# Reading a nanobody interface on HypA

The surface this nanobody covers is a largely nonpolar patch, built from helices and the neighboring strands and loops. It belongs to HypA, a hydrogenase maturation nickel metallochaperone from an unclassified Bradyrhizobium.

Target sequence: MSGIVEIVEEEARRRSISQVQSICLEIGALSDVAPEAIKFCFTAVATRTVADGAVLKIIEVPGMSWCMACSKSVEIALRAERCPYCGSYQLQITTGEQMRAKELEVNWCDRMRLQ

Starting nanobody sequence: EVQLQASGGGLVQAGGSLRLSCAASRSLSSFLAVGWYRQAPGKQRELVASIFLGFLELYPDSVKGRFAISRDNAENTVYLQMNSLKPEDTAVYYCNTVDSYGREFWGQGTQVTVSS

Here is the predicted structure of the unmutated complex.
């Protein structure tokens, strides 16, 4: 998971989240994740929690590969695709395989105040 | 096709604790959400804890602060630590996962009974 998760976990040690306002996700075009599935899943698990009503923002990241035959970076839509310029299968995926949480917008409240 | 095997239920006195386990047949990192639901007799099944996208833990107010969900990715196991148990927590507890296509998978239930 991205560095946003680490930041939220650090703050949770001292405070609690009172509301999740938005979650921004980057979804790679070559990932196996369906954006519609994320939206339905989120709605189901967020209802009547601190994430109820939060906005889910999805940014698609294109799939990129290095073609070893052509020595150039090419965009692909599928993992098993051939190079669009030379037809070679000698591609090394460089970008677009992952989903990551890019941003998390929250409100905080103090769970315990030290005097 | 995912198999989920829940365990750890039992009888406990009010104020006590239990830890439920759910072993999955597939890597937990492949799921959009993993979580626990419960169903008391005559009631609808309700969410009690979820980990969304591997990081966001969500709880309804009825268990917040008393229950904690966690996971062990190396053992493909999801846990529910239940503390300060009340008779109202008596139910069959089910683990649930949602895959990247939105398909839901459910474990067999494990009975939790909290005596007063």

All structures and binding changes here are computed, and none is confirmed by measurement. Residues are numbered sequentially along each chain, without an antibody numbering scheme. Each variant is built on and compared with the template, the best design so far, and mutations are always in the binder.

## CDR1 and CDR2 against the helical face

The first variant combines F52P and L58M in CDR2. F52 rests on target C41, F42 and V45, and L58 on target V45, T49 and A51. The pair leaves the binder's predicted hold on the target far looser. No reliable docking emerges. Proline removes a broad aromatic surface and constrains the backbone, but its effect cannot be separated from that of methionine.

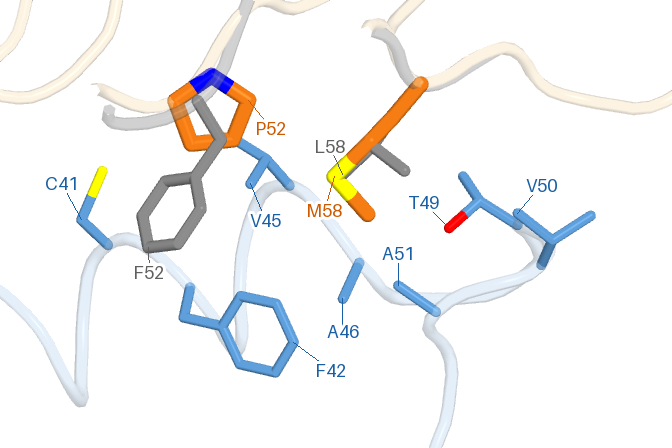
F52P and L58M, laid onto the earlier pose near target C41, V45 and T49, with old side chains gray, new ones orange and target residues blue. Each close-up shows one of several predicted models, with close polar atoms joined by dashes; the text goes by what most predictions agree on, which may be fewer bonds.

Next the binder is changed by L58F alone, replacing the leucine that touches target V45, T49 and A51. What follows for predicted binding is severe impairment. The model cannot place this binder with confidence. Both side chains are hydrophobic, so the difficulty may be the size and flatness of the ring.

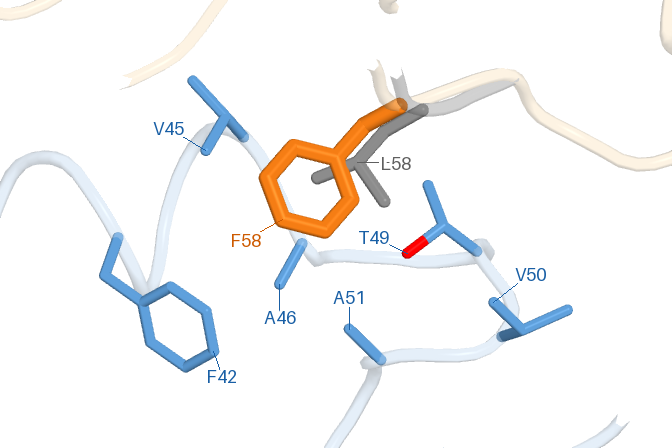
L58F beside target V45, T49 and A51.

L32V shortens a CDR1 residue lying on target A37, I38 and C41, while F52M replaces the ring on target C41, F42 and V45. This variant should bind much less tightly than the template. Its position on the target is uncertain. Two residues sharing target C41 are altered together, which could plausibly undo the packing there.

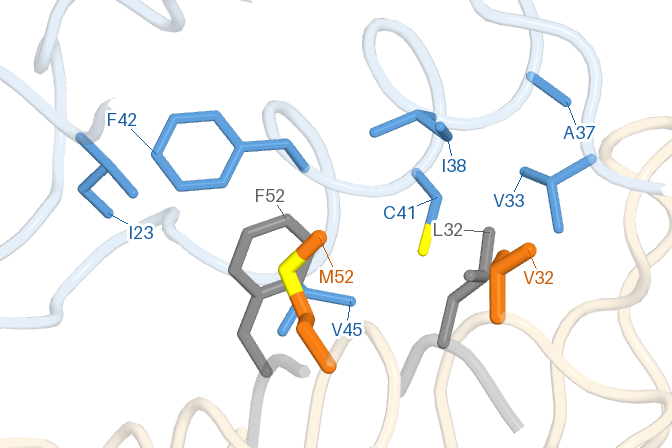
L32V and F52M around target I38, C41 and F42.

## CDR3 and the nonpolar contacts of CDR2

Y101M changes a CDR3 tyrosine that only grazes target D32 and A37. The variant's predicted affinity probably rises above the template's. Methionine makes just a faint contact with target A37, so the contacts do not explain the gain. Y101M is carried forward into the template.

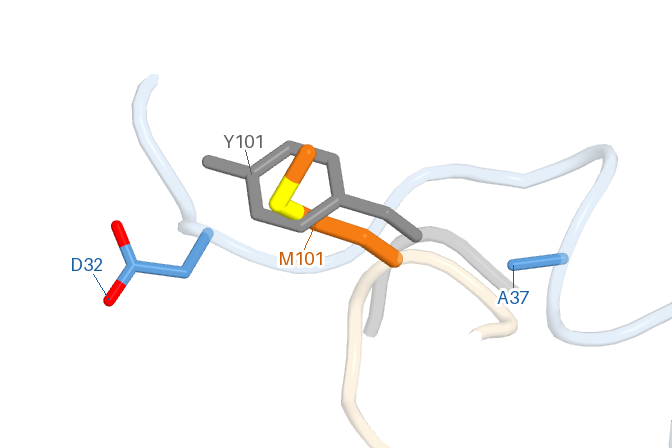
Y101M near target D32 and A37.

L58F returns on this new background, where the leucine still meets target V45, T49 and A51. Assuming the binder acquires it, the complex is expected to be much less stable. Again there is no dependable pose, which suggests a problem of local fit that M101 does not relieve.

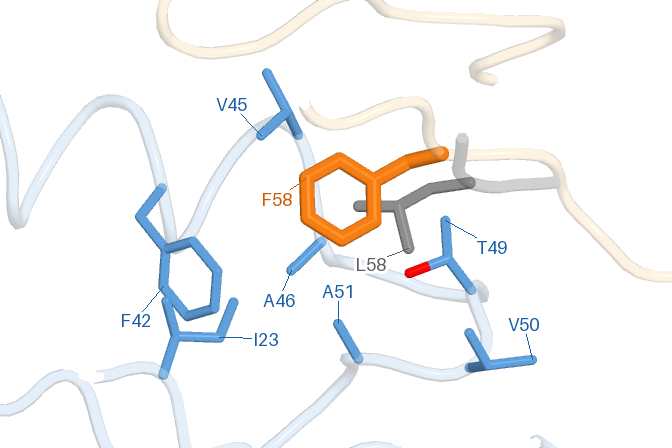
L58F among target V45, A46, T49 and A51.

F55I replaces a CDR2 ring lying against target V5 and E9, and M101Y restores tyrosine at the light contact with target A37. Per the model, the pair probably lowers affinity sharply. No binding geometry is trustworthy. The reversion gives up an earlier gain, but this variant cannot tell us how much F55I adds to the loss.

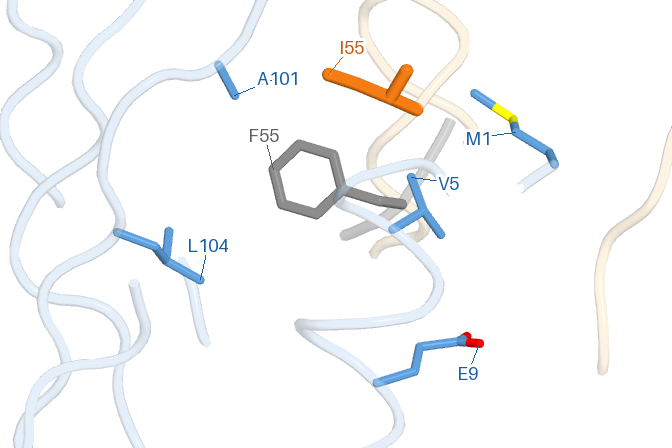
F55I near target V5, E9 and L104.

F52Y adds a hydroxyl to the ring that now touches target I23, C41, F42 and V45. With it comes G102D, at a CDR3 glycine brushing target A37. Together they leave the modelled hold far looser, with no settled pose. Burying a hydroxyl among nonpolar groups can be costly, as can losing glycine's backbone freedom, and either could be responsible.

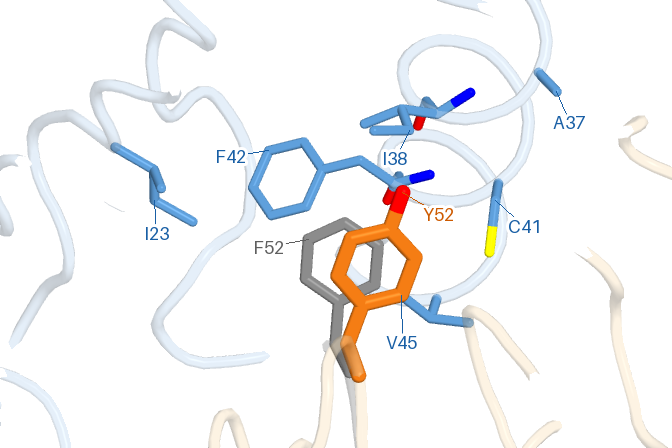
F52Y, laid onto the earlier pose, among target I23, C41, F42 and V45.

The binder is now changed by L58V, a smaller side chain facing target V45, T49 and A51. The predicted result is strong impairment of binding. Valine keeps target V45 and T49 but no longer reaches A51, and a new contact between binder E104 and target F40 does not compensate. Since both a larger and a smaller residue fare poorly, the site seems to select for leucine's length and shape.

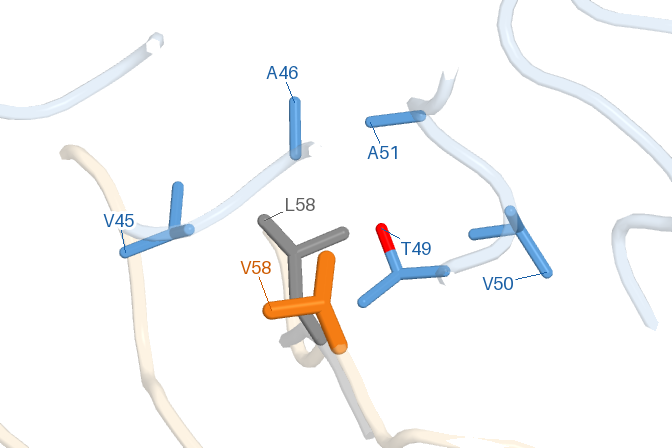
L58V beside target V45, T49 and A51.

F55I is then made alone, removing the ring from target V5 and E9. This variant should bind far less tightly than the template, and the model finds no convincing placement. F55I is therefore enough for a large predicted loss even with M101 present. A compact, branched side chain probably cannot cover the surface that the ring does.

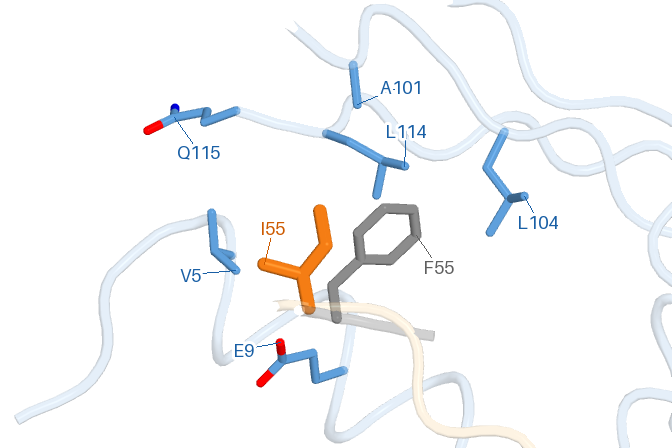
F55I with target V5, E9, A101 and L104.

L32I rearranges the branching of the residue on target A37, I38 and C41, and F52V shrinks the one on target I23, C41, F42 and V45. Computed affinity probably sinks far below the template's. The docking is unresolved. Both new residues branch next to the backbone and may fit this face poorly, though their effects are entangled.

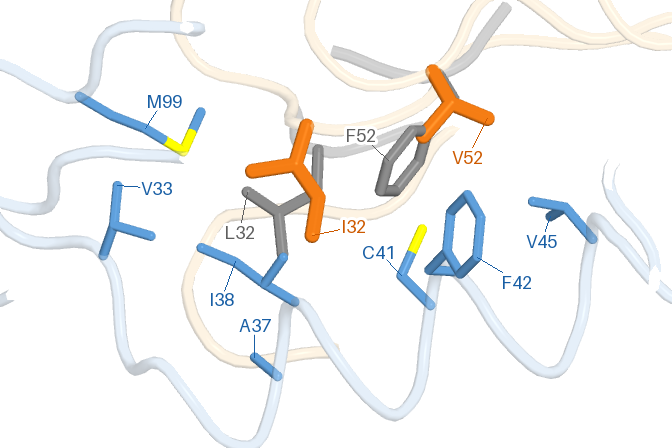
L32I and F52V around target I38, C41, F42 and V45.

F52V by itself changes only the contact with target I23, C41, F42 and V45. With this mutation, the complex is predicted to be much less stable, and again it lacks a credible pose. Valine likely leaves empty much of the space the ring fills. This could account for the previous result, so we learn little about L32I.

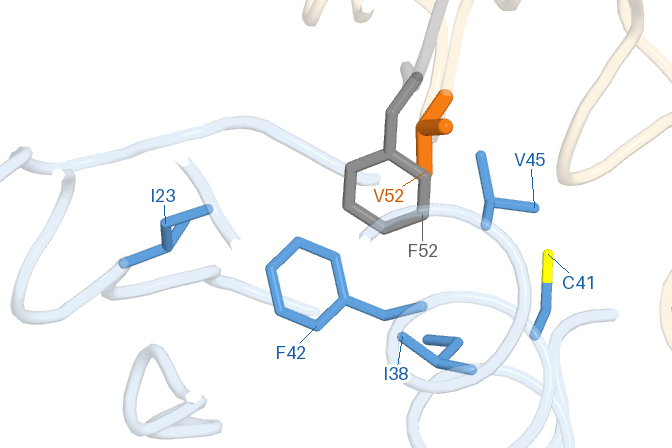
F52V facing target I23, C41, F42 and V45.

## The helix and the loop leading into it

L32F enlarges the residue on target A37, I38 and C41, while G102N adds a side chain at the glancing contact with target A37. Per the model, affinity probably drops steeply. No pose is reliable enough to read. The ring may crowd the helix, or CDR3 may need its glycine.

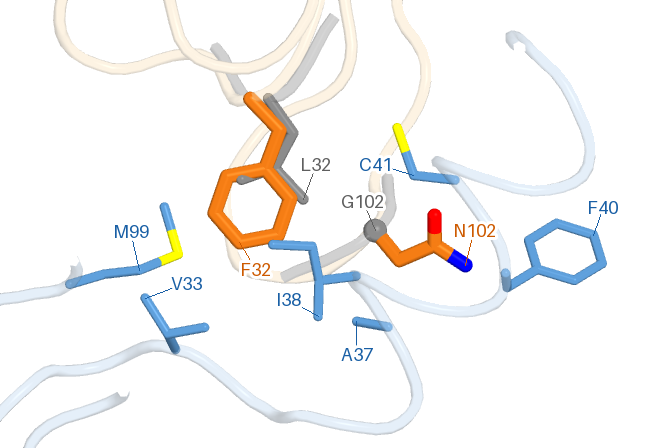
L32F and G102N near target A37, I38 and C41.

A33L enlarges a CDR1 alanine that scarcely reaches target C41 and V45. S100K replaces a CDR3 serine that touches target V33, hydrogen-bonds to the backbone of target D32, and shares a backbone-to-backbone hydrogen bond with target A34. The pair leaves the predicted hold tighter.

L33 now packs against target C41 and V45. K100 trades serine's hydrogen bond to target D32 for packing and a salt bridge with that residue, keeping the other contacts. Binder V98 and E104 also gain target F40, and binder M101 gains target A34. Filling a nonpolar gap and pairing opposite charges are both plausible benefits, though this variant cannot divide the credit. Both mutations join the template.

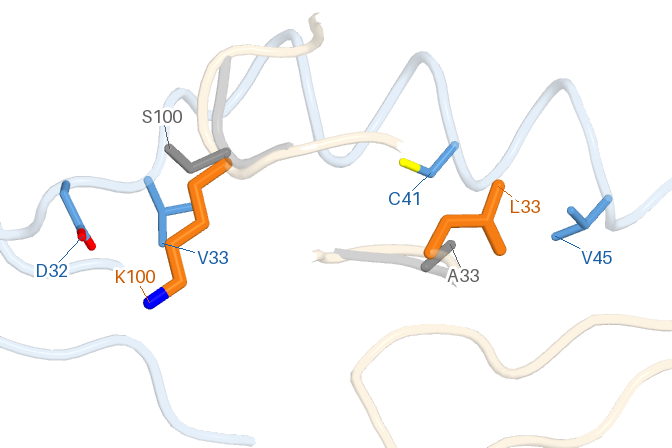
A33L and S100K with target D32, V33, C41 and V45.

The binder is next changed by K100S, at the salt bridge to target D32, and M101D, at the contact with target A34. A large impairment of binding is predicted. Serine recovers its hydrogen bond, but the salt bridge is gone, and binder D101 only skims target D32 and A37. Binder F55 and L56 also lose target L104 and V20, respectively, as CDR2 contacts rearrange. Removing a positive charge while adding a negative one near a target aspartate is probably unfavorable.

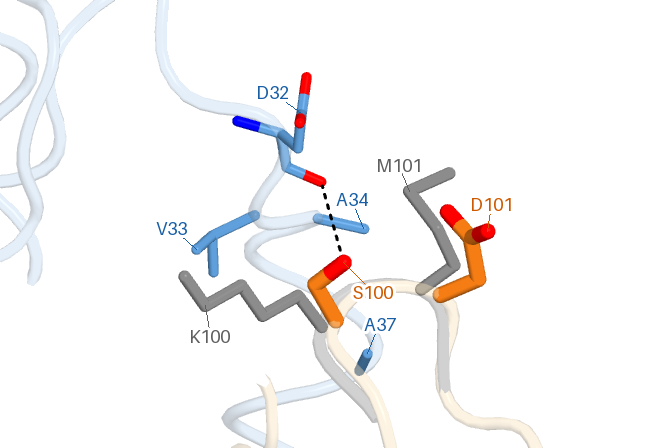
K100S and M101D beside target D32, V33, A34 and A37.

## CDR2 and its neighbors

Y59P replaces a CDR2 tyrosine in marginal contact with target R48 and T49. This variant should bind less tightly than the template. Proline makes no steady contact, and the pose shifts. Binder E57 gains hydrogen bonds to the backbone of target I4 and V5, while binder L33, L53 and F55 lose target V45, L25 and V5, respectively. Proline may distort the backbone that positions these nonpolar contacts.

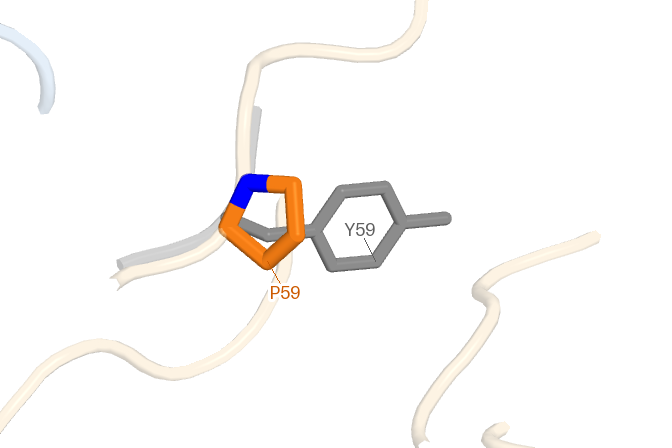
Y59P, with the old binder laid onto the new pose and no target residue close enough to draw.

L58F, at the contact with target V45, T49 and A51, is now paired with D99G, at a CDR3 residue grazing target A37. The variant's predicted affinity probably falls far below the template's. This time the ring keeps all three contacts, and glycine still grazes target A37. However, binder F52, F55 and L56 lose target V45, L104 and V20, respectively. The ring may fit only by displacing its neighbors, although D99G could also contribute.

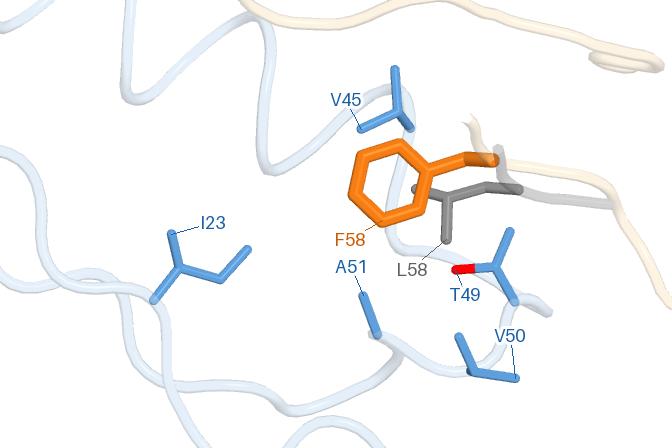
L58F against target V45, T49 and A51.

L53A trims the CDR2 leucine resting on target L25. If the binder acquires it, the complex is expected to be much less stable. Alanine still touches target L25, and binder F55 gains target A101 but loses L104. Binder L33 and L56 lose target C41 and V20, respectively. Leucine's bulk probably helps seat the surrounding residues.

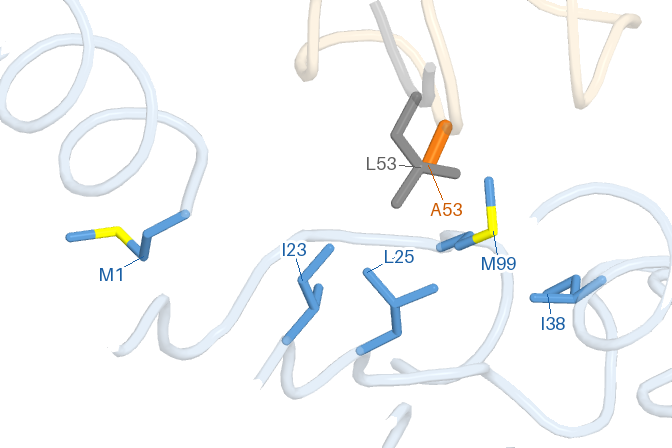
L53A near target I23, L25 and M99.

L33V shortens the CDR1 residue on target C41 and V45. Per the model, it probably lowers affinity. Valine keeps target C41 but loses V45. Despite some new CDR2 contacts, binder V98 leaves target F40 and the salt bridge from binder K100 disappears. Leucine's reach thus seems useful in its own right, perhaps also steadying CDR3.

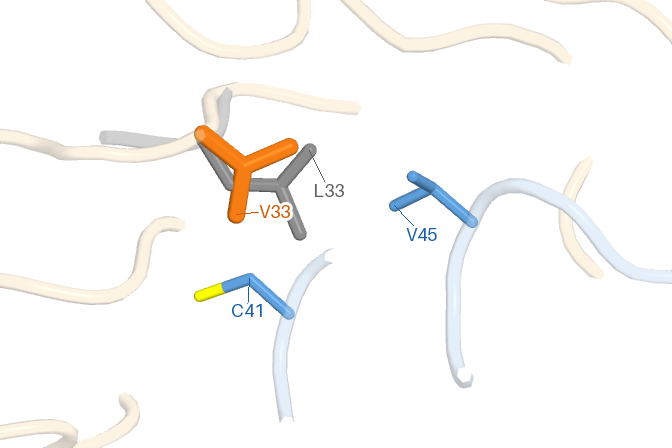
L33V facing target C41 and V45.

L56W puts a large ring in place of the CDR2 leucine touching target V20. It leaves the predicted hold far looser. Tryptophan contacts target I23 instead, while binder F55 loses target L104 and binder L58 loses target A51. The ring is probably too bulky to sit here without disturbing the loop.

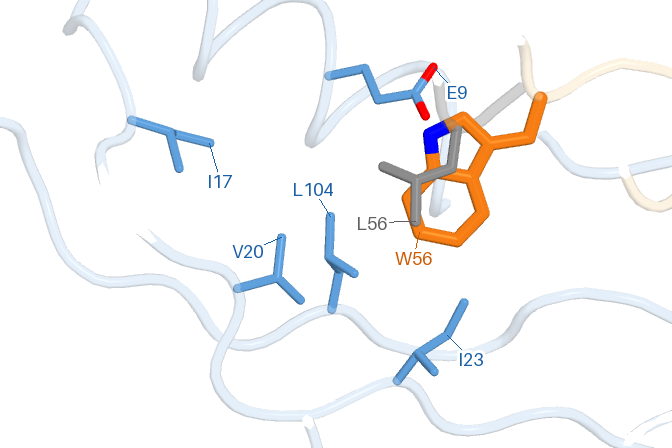
L56W among target I17, V20, I23 and L104.

## The interface as a whole

The best design carries A33L, S100K and Y101M. It has a confidently modelled interface and is predicted to bind far better than the starting nanobody.

Final sequence: EVQLQASGGGLVQAGGSLRLSCAASRSLSSFLLVGWYRQAPGKQRELVASIFLGFLELYPDSVKGRFAISRDNAENTVYLQMNSLKPEDTAVYYCNTVDKMGREFWGQGTQVTVSS

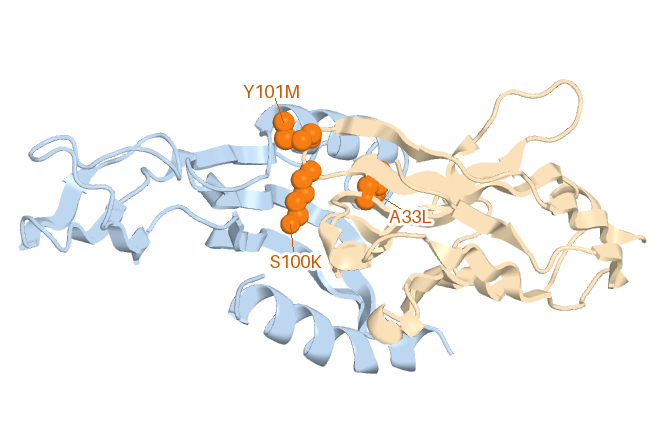
The final complex, with the target pale blue, the binder pale orange and side chains that differ from the start as orange spheres.

The predictions favor closely fitted nonpolar side chains over the target helix bearing C41 and V45: phenylalanine at binder position 52, and leucine at 33 and 58. Binder L32, L47 and V98 complete this cover, although none is varied alone. Toward target L25, V5 and V20, the preferred binder residues are L53, F55 and L56, respectively.

Beside target D32, the predictions favor a positively charged binder K100 that keeps its backbone hydrogen bond to target A34, with methionine at binder position 101. They argue against shrinking binder residues 33, 52, 53, 55 or 58, placing large rings at 56 or 58, and putting proline at 59. With less certainty, they also discourage making CDR3 more negative near target D32.